Substitutions in an antibody Fv modelled against antibiotic biosynthesis monooxygenase

The target is antibiotic biosynthesis monooxygenase from Undibacterium, possibly a single domain of it: MSSIALSVTFTCLPEHRAAIVQALVQHRVRSLQTEPGTLQFEIMTPNDKADSIILFELYASQQAMETHMEGSSLAQFRAETEGQILSIAVETCSHHR

The starting Fv, with heavy (HC) and light (LC) chains each numbered sequentially: VH: QVQLQHSGGGLEQPGGSLRISCAASGFNLDDYADSWVRQAPGKGLQWVSTIGKKGDIKHYADSVRGRFTVSRDTSKNMVYLQMNSLRVEDTALYYCVKFSGDKHFWGQGTLVTVSS VL: DIQMTQSPATLSVSPGETVTLSCRASQSIFLFLAWYRHKAGQAPMILVSGASKLASGAPARFSGSGYGTEFTLTITSLQSEDFAVYYCLQDFIMKLTFGQGTKVEVK

Predicted complex (target, then binder):
Amino acid sequence: MSSIALSVTFTCLPEHRAAIVQALVQHRVRSLQTEPGTLQFEIMTPNDKADSIILFELYASQQAMETHMEGSSLAQFRAETEGQILSIAVETCSHHR
Amino acid sequence: QVQLQHSGGGLEQPGGSLRISCAASGFNLDDYADSWVRQAPGKGLQWVSTIGKKGDIKHYADSVRGRFTVSRDTSKNMVYLQMNSLRVEDTALYYCVKFSGDKHFWGQGTLVTVSS
Amino acid sequence: DIQMTQSPATLSVSPGETVTLSCRASQSIFLFLAWYRHKAGQAPMILVSGASKLASGAPARFSGSGYGTEFTLTITSLQSEDFAVYYCLQDFIMKLTFGQGTKVEVK
């Protein structure tokens, strides 16, 4: 099975970004602890933009990514941030080591 | 027990204004985003507007942007839709809907009729 | 914006039949799709969330499947209350979009 990488960009109001990042940090902790197929989860904020958050996510397989998407941690994150994320852009990527 | 109670519907002329509202009980409003969804006669469901759980992010369908304003008053557990510059095409049954993740709660709707 | 397209527009069937309804998204929404049943005179009722999770209070005869852009709702053994309009809804991004609906009517 080949790994799946996601490049994710959220946009938000600048005053909400810190709270969304904190919710993402807790989501990362839960996912990495409970989902063996979630291999890496990086949370980044651009230095010259206040309205966006960039993620890199790495999964062991397609099934591992689906497990993450169906998981209780993502459900909790979505409930915590309901209505606060303005847009989400996702690219599914090949990961080159 | 959770309940969503509508009020404020009725008849208005094109160019007029109307405010519709939805009272929530059994909810903490801080836990939910609130949406308005409408259904025109003989048509499907159409999303109209959402206000985020903090009350400061507001989203609108293109057909209502600039004319409608969503708001809420957490002290009264109320969600509002202020509808200005009404058009005949705004005639619909308007539902308030509360979302929290995969939990969706719908009111019974209030009818807004716009005609001359 | 994400467009949701449902098929068929109308389905004429008899009580007790098993039917499958389809919904297609204009771009990947992963599993972030809900199915609703809407009977005239009532509020829409959520049946399925997260593409395949049966909603609390929804009858067990409903099941959803799909991922990405293609989704289905299956109703086994149609009951009288199931003759209604069914909507899919994407909740991946905040500009929420419904499909145009599938009417399930008695043959």
């Amino acid at each position: 099975m080949s790994s799946i990488a996601l490049s994710v960009t959220f946009t938000c109001l600048p005053e909400h970004r810190a709270a969304i990042v904190q919710a993402l940090v807790q989501h990362r902790v839960r996912s990495l602890q409970t989902e063996p197929g979630t291999l890496q989860f990086e949370i980044m904020t651009p230095n010259d933009k206040a309205d966006s958050i960039i993620l890199f996510e790495l999964y062991a397989s397609q099934q591992a990514m689906e497990t993450h998407m169906e998981g209780s941690s993502l459900a909790q994150f979505r409930a915590e941030t309901e209505g606060q994320i303005l847009s989400i852009a996702v690219e599914t990527c090949s990961h080159h080591r | 027990q959770v309940q969503l109670q509508h009020s404020g519907g009725g008849l208005e002329q094109p160019g007029g204004s109307l405010r519709i509202s939805c009272a929530a009980s059994g909810f903490n409003l801080d836990d939910y985003a609130d949406s308005w969804v409408r259904q025109a006669p003989g048509k499907g469901l159409q999303w109209v507007s959402t206000i985020g759980k903090k009350g400061d992010i507001k989203h609108y369908a293109d057909s209502v942007r600039g004319r409608f304003t969503v708001s809420r008053d957490t002290s009264k557990n109320m969600v509002y839709l202020q509808m200005n510059s009404l058009r005949v095409e705004d005639t619909a049954l308007y539902y308030c809907v509360k979302f929290s993740g995969d939990k969706h709660f719908w009111g019974q709707g209030t009818l807004v009729t716009v005609s001359s | 914006d994400i467009q949701m397209t449902q098929s068929p527009a109308t389905l004429s069937v008899s009580p007790g039949e098993t039917v499958t309804l389809s919904c297609r998204a204009s771009q990947s929404i992963f599993l972030f799709l809900a199915w609703y049943r809407h009977k005239a005179g009532q509020a829409p009722m959520i049946l399925v969330s997260g593409a395949s999770k049966l909603a609390s209070g929804a009858p067990a005869r409903f099941s959803g499947s799909g991922y990405g852009t293609e989704f289905t709702l299956t109703i086994t053994s149609l009951q009288s209350e199931d003759f209604a309009v069914y909507y899919c809804l994407q909740d991946f991004i905040m500009k929420l979009t419904f499909g145009q609906g599938t009417k399930v009517e008695v043959k």

All structures and outcomes here are computed, and none has been tested by experiment.

The first mutant is HC Asp56→Ser, in CDR-H2. The aspartate hydrogen-bonds to target His16 and lies near the like charge of Glu15. Predicted binding is essentially unchanged, and the starting design remains the running best. Serine keeps the hydrogen bond without the charge, so the repulsion probably costs little.

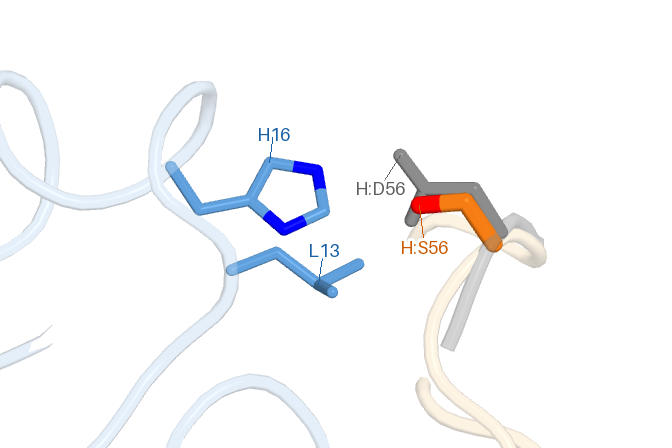
HC Asp56→Ser beside target Leu13 and His16, with the old side chain gray, the new one orange and target residues blue. Each close-up shows one of several predicted models, with close polar atoms joined by dashes; the text follows the consensus of the predictions, so the two can differ.

HC Ser100→Gly/LC Leu31→Tyr alters a CDR-H3 serine that grazes target Glu82 and a CDR-L1 leucine resting on Met69 and Glu70. A large predicted loss follows, with no reliable binding pose. Glycine may loosen its loop, or tyrosine may crowd the target helix; the pair cannot separate these effects.

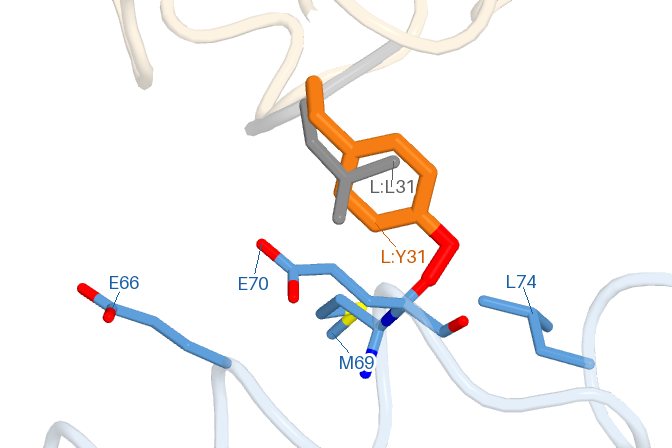
LC Leu31→Tyr with target Glu66, Met69, Glu70 and Leu74.

HC Phe99→Asn replaces a CDR-H3 ring that only brushes target Glu82. The prediction hardly moves, and the substitution is not kept. Asparagine makes no lasting target contact, suggesting that the ring contributes little to the interface.

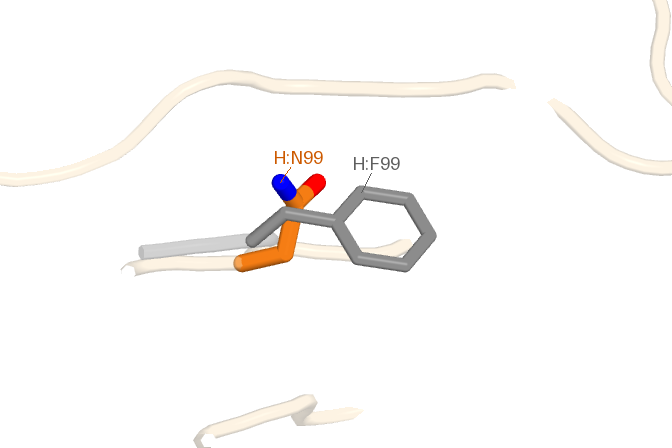
HC Phe99→Asn, with the old binder overlaid on the new pose and no target residue near enough to draw.

HC Ala33→Met lengthens a CDR-H1 side chain lying against target Glu82. This gives a predicted gain and becomes the running best. Methionine touches the same residue, perhaps covering more of its aliphatic stem. The gain comes even though HC Lys54 leaves target Gln84 and LC Asp91 loses its salt bridge to Arg78.

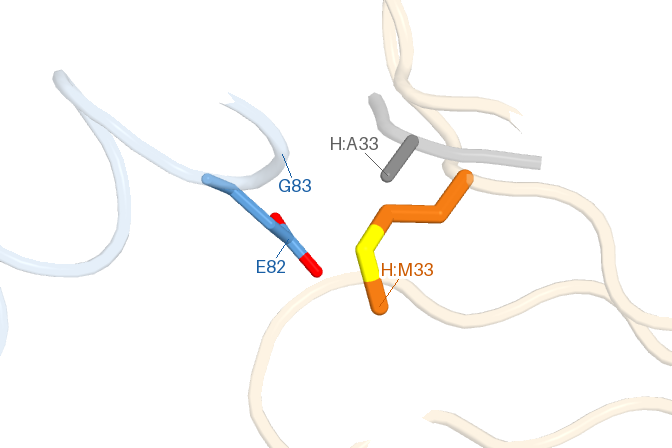
HC Ala33→Met with target Glu82 and Gly83.

In HC Lys53→Tyr/LC Phe92→Asp, the CDR-H2 lysine being replaced touches target Glu82 and hydrogen-bonds to the Ala79 backbone, while the CDR-L3 phenylalanine covers Ile88 and Val90. The predicted loss is large, and no convincing pose emerges. Removing a positive charge beside a glutamate could be responsible, as could placing a carboxylate against a hydrophobic strand.

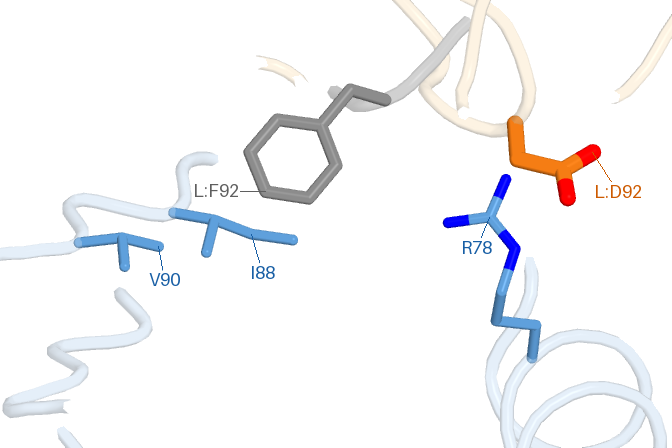
LC Phe92→Asp, overlaid on the earlier design's pose, with target Arg78, Ile88 and Val90.

LC Phe92→Met changes the same ring over target Ile88 and Val90, this time alone. The outcome is a predicted gain, and Met92 joins the running best. It retains Ile88, gives up Val90 and adds a backbone hydrogen bond to Arg78, while HC Ile57 loses touch with target Gln84. A slimmer hydrophobic side chain may let the loop settle closer to the arginine.

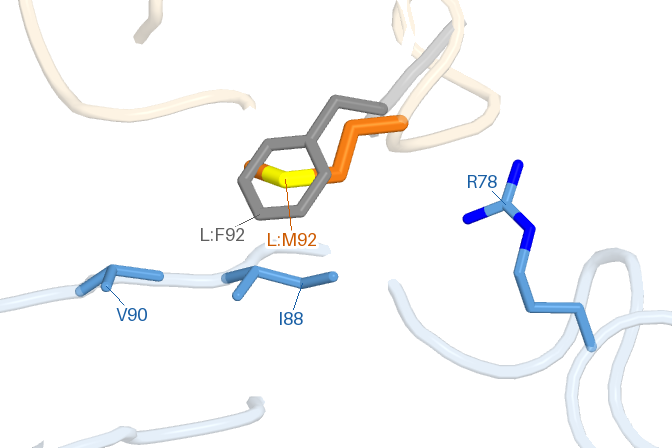
LC Phe92→Met with target Arg78, Ile88 and Val90.

LC Ser52→Lys introduces a charge in CDR-L2, where serine has no persistent target contact. Predicted binding stays level, so serine is retained. Lysine forms a salt bridge with target Glu70, HC Ile57 regains Gln84, and LC Phe30 loses Met65. Exposed salt bridges often yield little because water already solvates both charges, which may apply here.

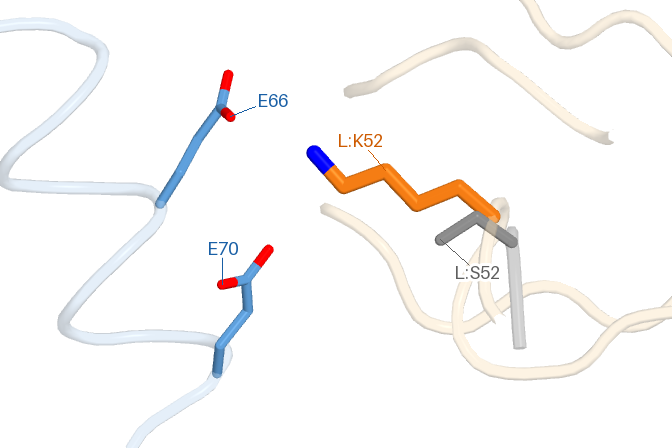
LC Ser52→Lys with target Glu66 and Glu70.

HC Gly52→Ala/LC Asp91→Glu pairs a CDR-H2 glycine lacking regular target contact with a CDR-L3 aspartate that makes a backbone hydrogen bond to target Arg78. Together they produce a predicted gain, and both are carried forward. Alanine reaches target Glu82, glutamate preserves the hydrogen bond, and HC Ile57 again meets Gln84. The added methyl may fill a gap or steady its loop, but neither substitution can be credited alone.

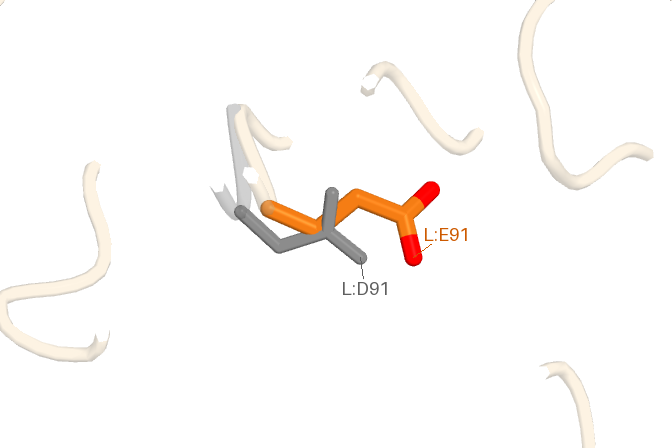
LC Asp91→Glu, with no target residue near enough to draw.

LC Leu31→Val/Met94→Ser shortens the leucine on target Met69 and Glu70 and a CDR-L3 methionine on Glu82 and Gly83. The mutant shows a large predicted loss. Valine reaches only Met69, and serine trades packing for a hydrogen bond to the Gly83 backbone. HC Ala52 picks up target Gly83, but HC Lys53 loses a backbone hydrogen bond to Glu82 and LC Phe30 loses Met65. Reduced nonpolar coverage at either site could be the cause.

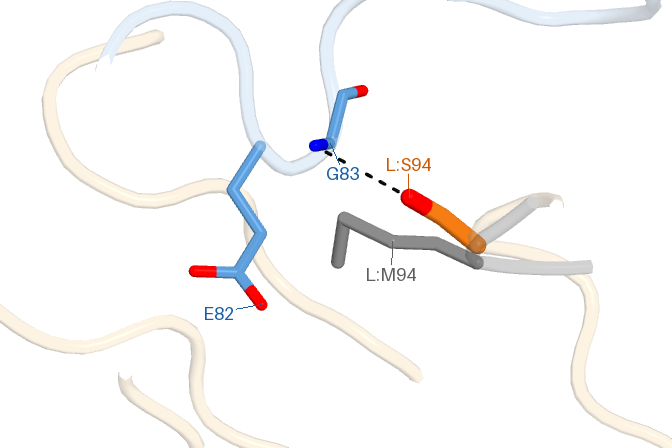
LC Met94→Ser with target Glu82 and Gly83.

LC Phe32→Ala removes a CDR-L1 ring that lies against the target helix at Leu74 and Arg78. The result is a large predicted loss, without a dependable pose. An aromatic ring can cover a leucine while lying along an arginine side chain, and a methyl group is probably too small for either role.

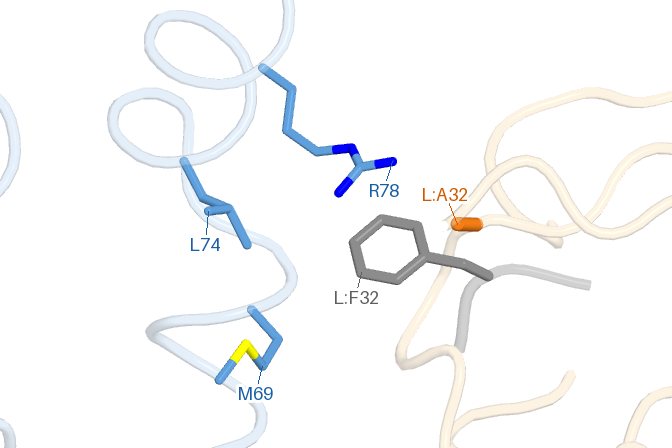
LC Phe32→Ala with target Met69, Leu74 and Arg78.

LC Ser28→Pro/Phe32→Ile changes that ring on target Leu74 and Arg78 together with a CDR-L1 serine at the edge of Val90. Again the predicted loss is large. Proline packs against Val90, while isoleucine keeps Arg78 but misses Leu74. The missing contact is a plausible cause, although proline may also strain the loop.

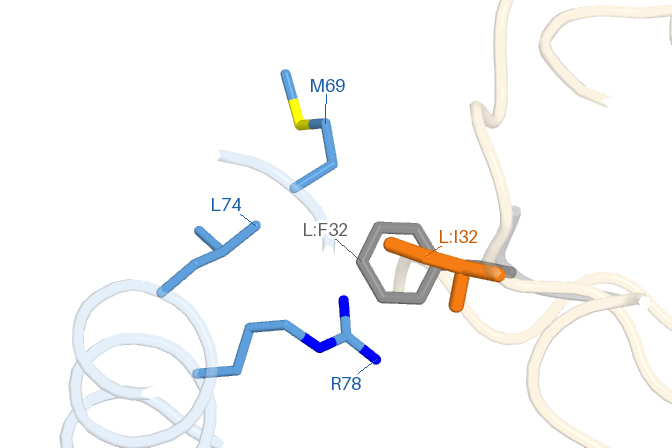
LC Phe32→Ile with target Met69, Leu74 and Arg78.

LC Phe32→Met, alone, puts a flexible chain in place of the ring spanning target Leu74 and Arg78. It too brings a large predicted loss. Like isoleucine, methionine holds only Arg78. Hydrophobicity thus seems insufficient here, and the broad, flat shape of phenylalanine probably matters.

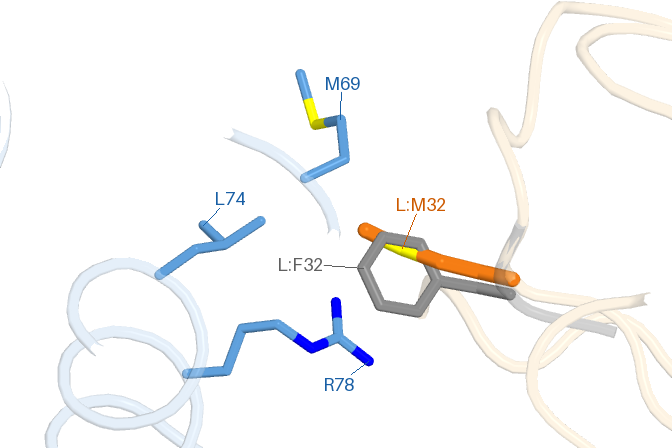
LC Phe32→Met with target Met69, Leu74 and Arg78.

LC Gln27→Val replaces a CDR-L1 amide that hydrogen-bonds to the backbone of target Ile88. A large predicted loss results. Valine makes no stable contact, and three others vanish: LC Phe32 with target Leu74, and both LC Met94 and the HC Lys53 backbone hydrogen bond with Glu82. Glutamine may pin the Fv to the strand, a task for which valine lacks both reach and polarity.

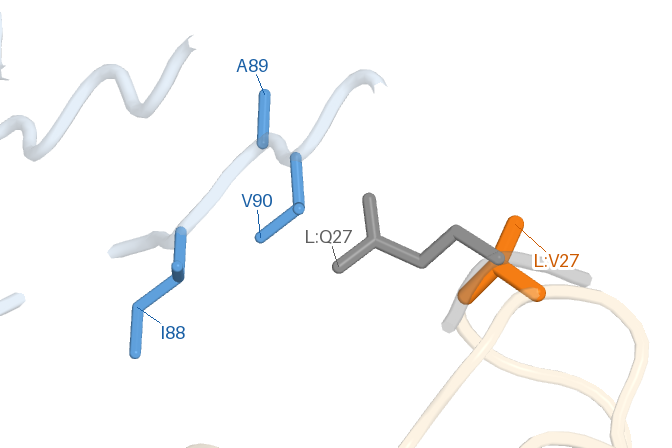
LC Gln27→Val with target Ile88, Ala89 and Val90.

LC Phe30→Tyr/Ile93→Val modifies a CDR-L1 ring nestled among target Leu6, Met65, Met69 and Val90, and a CDR-L3 isoleucine on Ile88. Conservative as they are, the substitutions give a large predicted loss. Tyrosine keeps all its neighbors except Met65, and valine touches Ser87 as well as Ile88. These shifts hardly explain so much, though burying a hydroxyl in a nonpolar pocket could be costly.

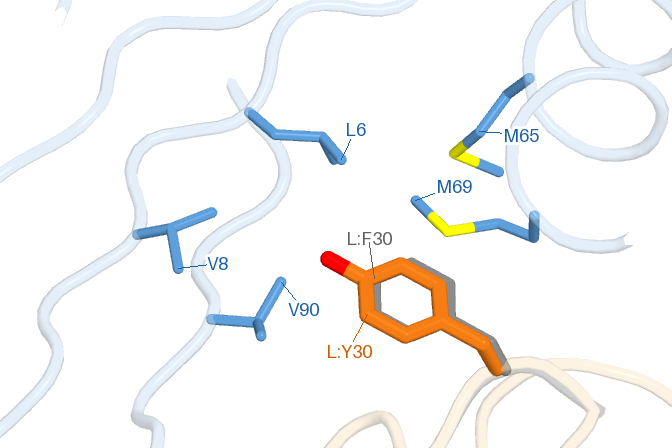
LC Phe30→Tyr with target Leu6, Val8, Met65, Met69 and Val90.

LC Leu31→Trp enlarges the side chain lying on target Met69 and Glu70. The model finds no trustworthy pose, and the predicted loss is large. The indole is probably too bulky for this helix surface, in keeping with the earlier tyrosine mutant, although that one carried a second substitution.

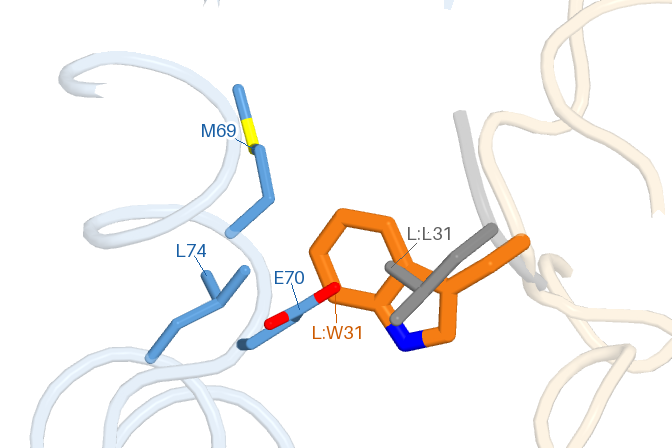
LC Leu31→Trp with target Met69, Glu70 and Leu74.

LC Met92→Ile revisits the position that touches target Ile88 and makes a backbone hydrogen bond to Arg78. It yields a predicted gain and becomes the running best. Both contacts persist, and LC Gln27 adds a hydrogen bond to the target Val90 backbone. The stiffer, β-branched side chain may seat the light chain more snugly along the strand.

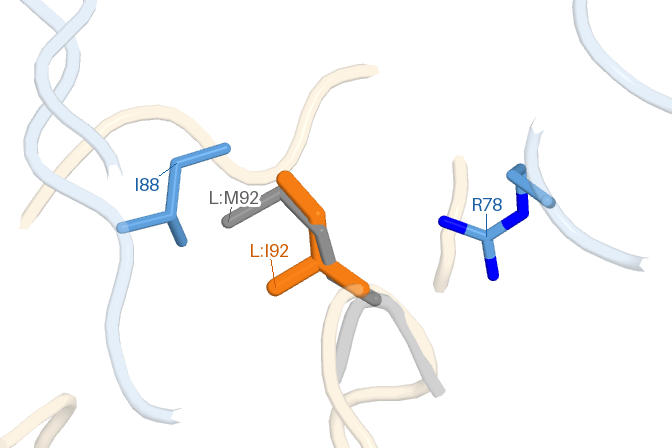
LC Met92→Ile with target Arg78 and Ile88.

LC Ser52→Lys is tried on this newer background, where the serine still has no consistent target partner. There is no appreciable predicted change, and the running best stands. The salt bridge to target Glu70 forms again, reinforcing the inference that this charge pair adds little.

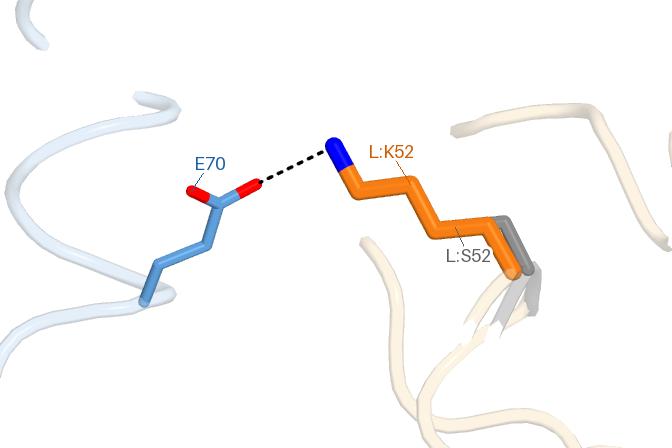
LC Ser52→Lys with target Glu70.

The best design overall carries HC Ala33→Met/Gly52→Ala and LC Asp91→Glu/Phe92→Ile, and shows a large predicted gain over the start, with a confidently modelled interface: VH: QVQLQHSGGGLEQPGGSLRISCAASGFNLDDYMDSWVRQAPGKGLQWVSTIAKKGDIKHYADSVRGRFTVSRDTSKNMVYLQMNSLRVEDTALYYCVKFSGDKHFWGQGTLVTVSS VL: DIQMTQSPATLSVSPGETVTLSCRASQSIFLFLAWYRHKAGQAPMILVSGASKLASGAPARFSGSGYGTEFTLTITSLQSEDFAVYYCLQEIIMKLTFGQGTKVEVK

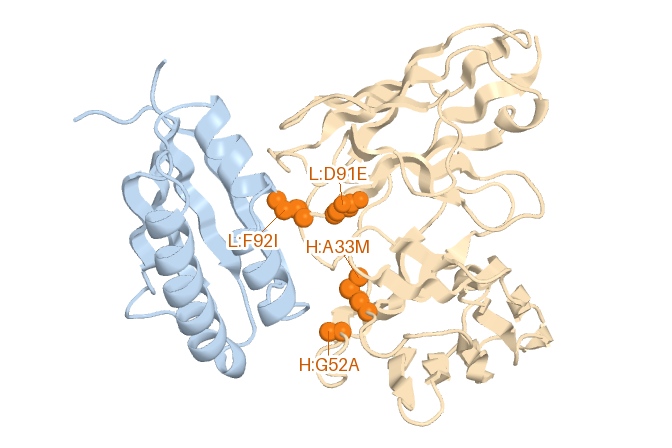
The final complex, with the target pale blue, the binder pale orange and side chains differing from the start as orange spheres.

The predictions favor closely fitted nonpolar side chains supported by backbone hydrogen bonds. On the target helices, they prefer LC Phe32 across Leu74 and Arg78 and the medium-sized LC Leu31 on Met69 and Glu70. Along the target strand at Ile88 to Val90, they favor the long polar LC Gln27 and an aliphatic residue at LC 92, with isoleucine ahead of methionine and methionine ahead of phenylalanine. Around target Glu82, methionine is preferred to alanine at HC 33. LC Phe30, LC Ile93, LC Met94 and HC Lys53 also appear worth keeping, and HC Ala52 and LC Glu91 worth adopting, though the evidence comes only from paired substitutions.

The predictions argue against losing the ring at LC 32, placing a bulky aromatic at LC 31, or removing the amide at LC 27. Charge adjustments near target Glu15 and Glu70 bring no evident predicted benefit.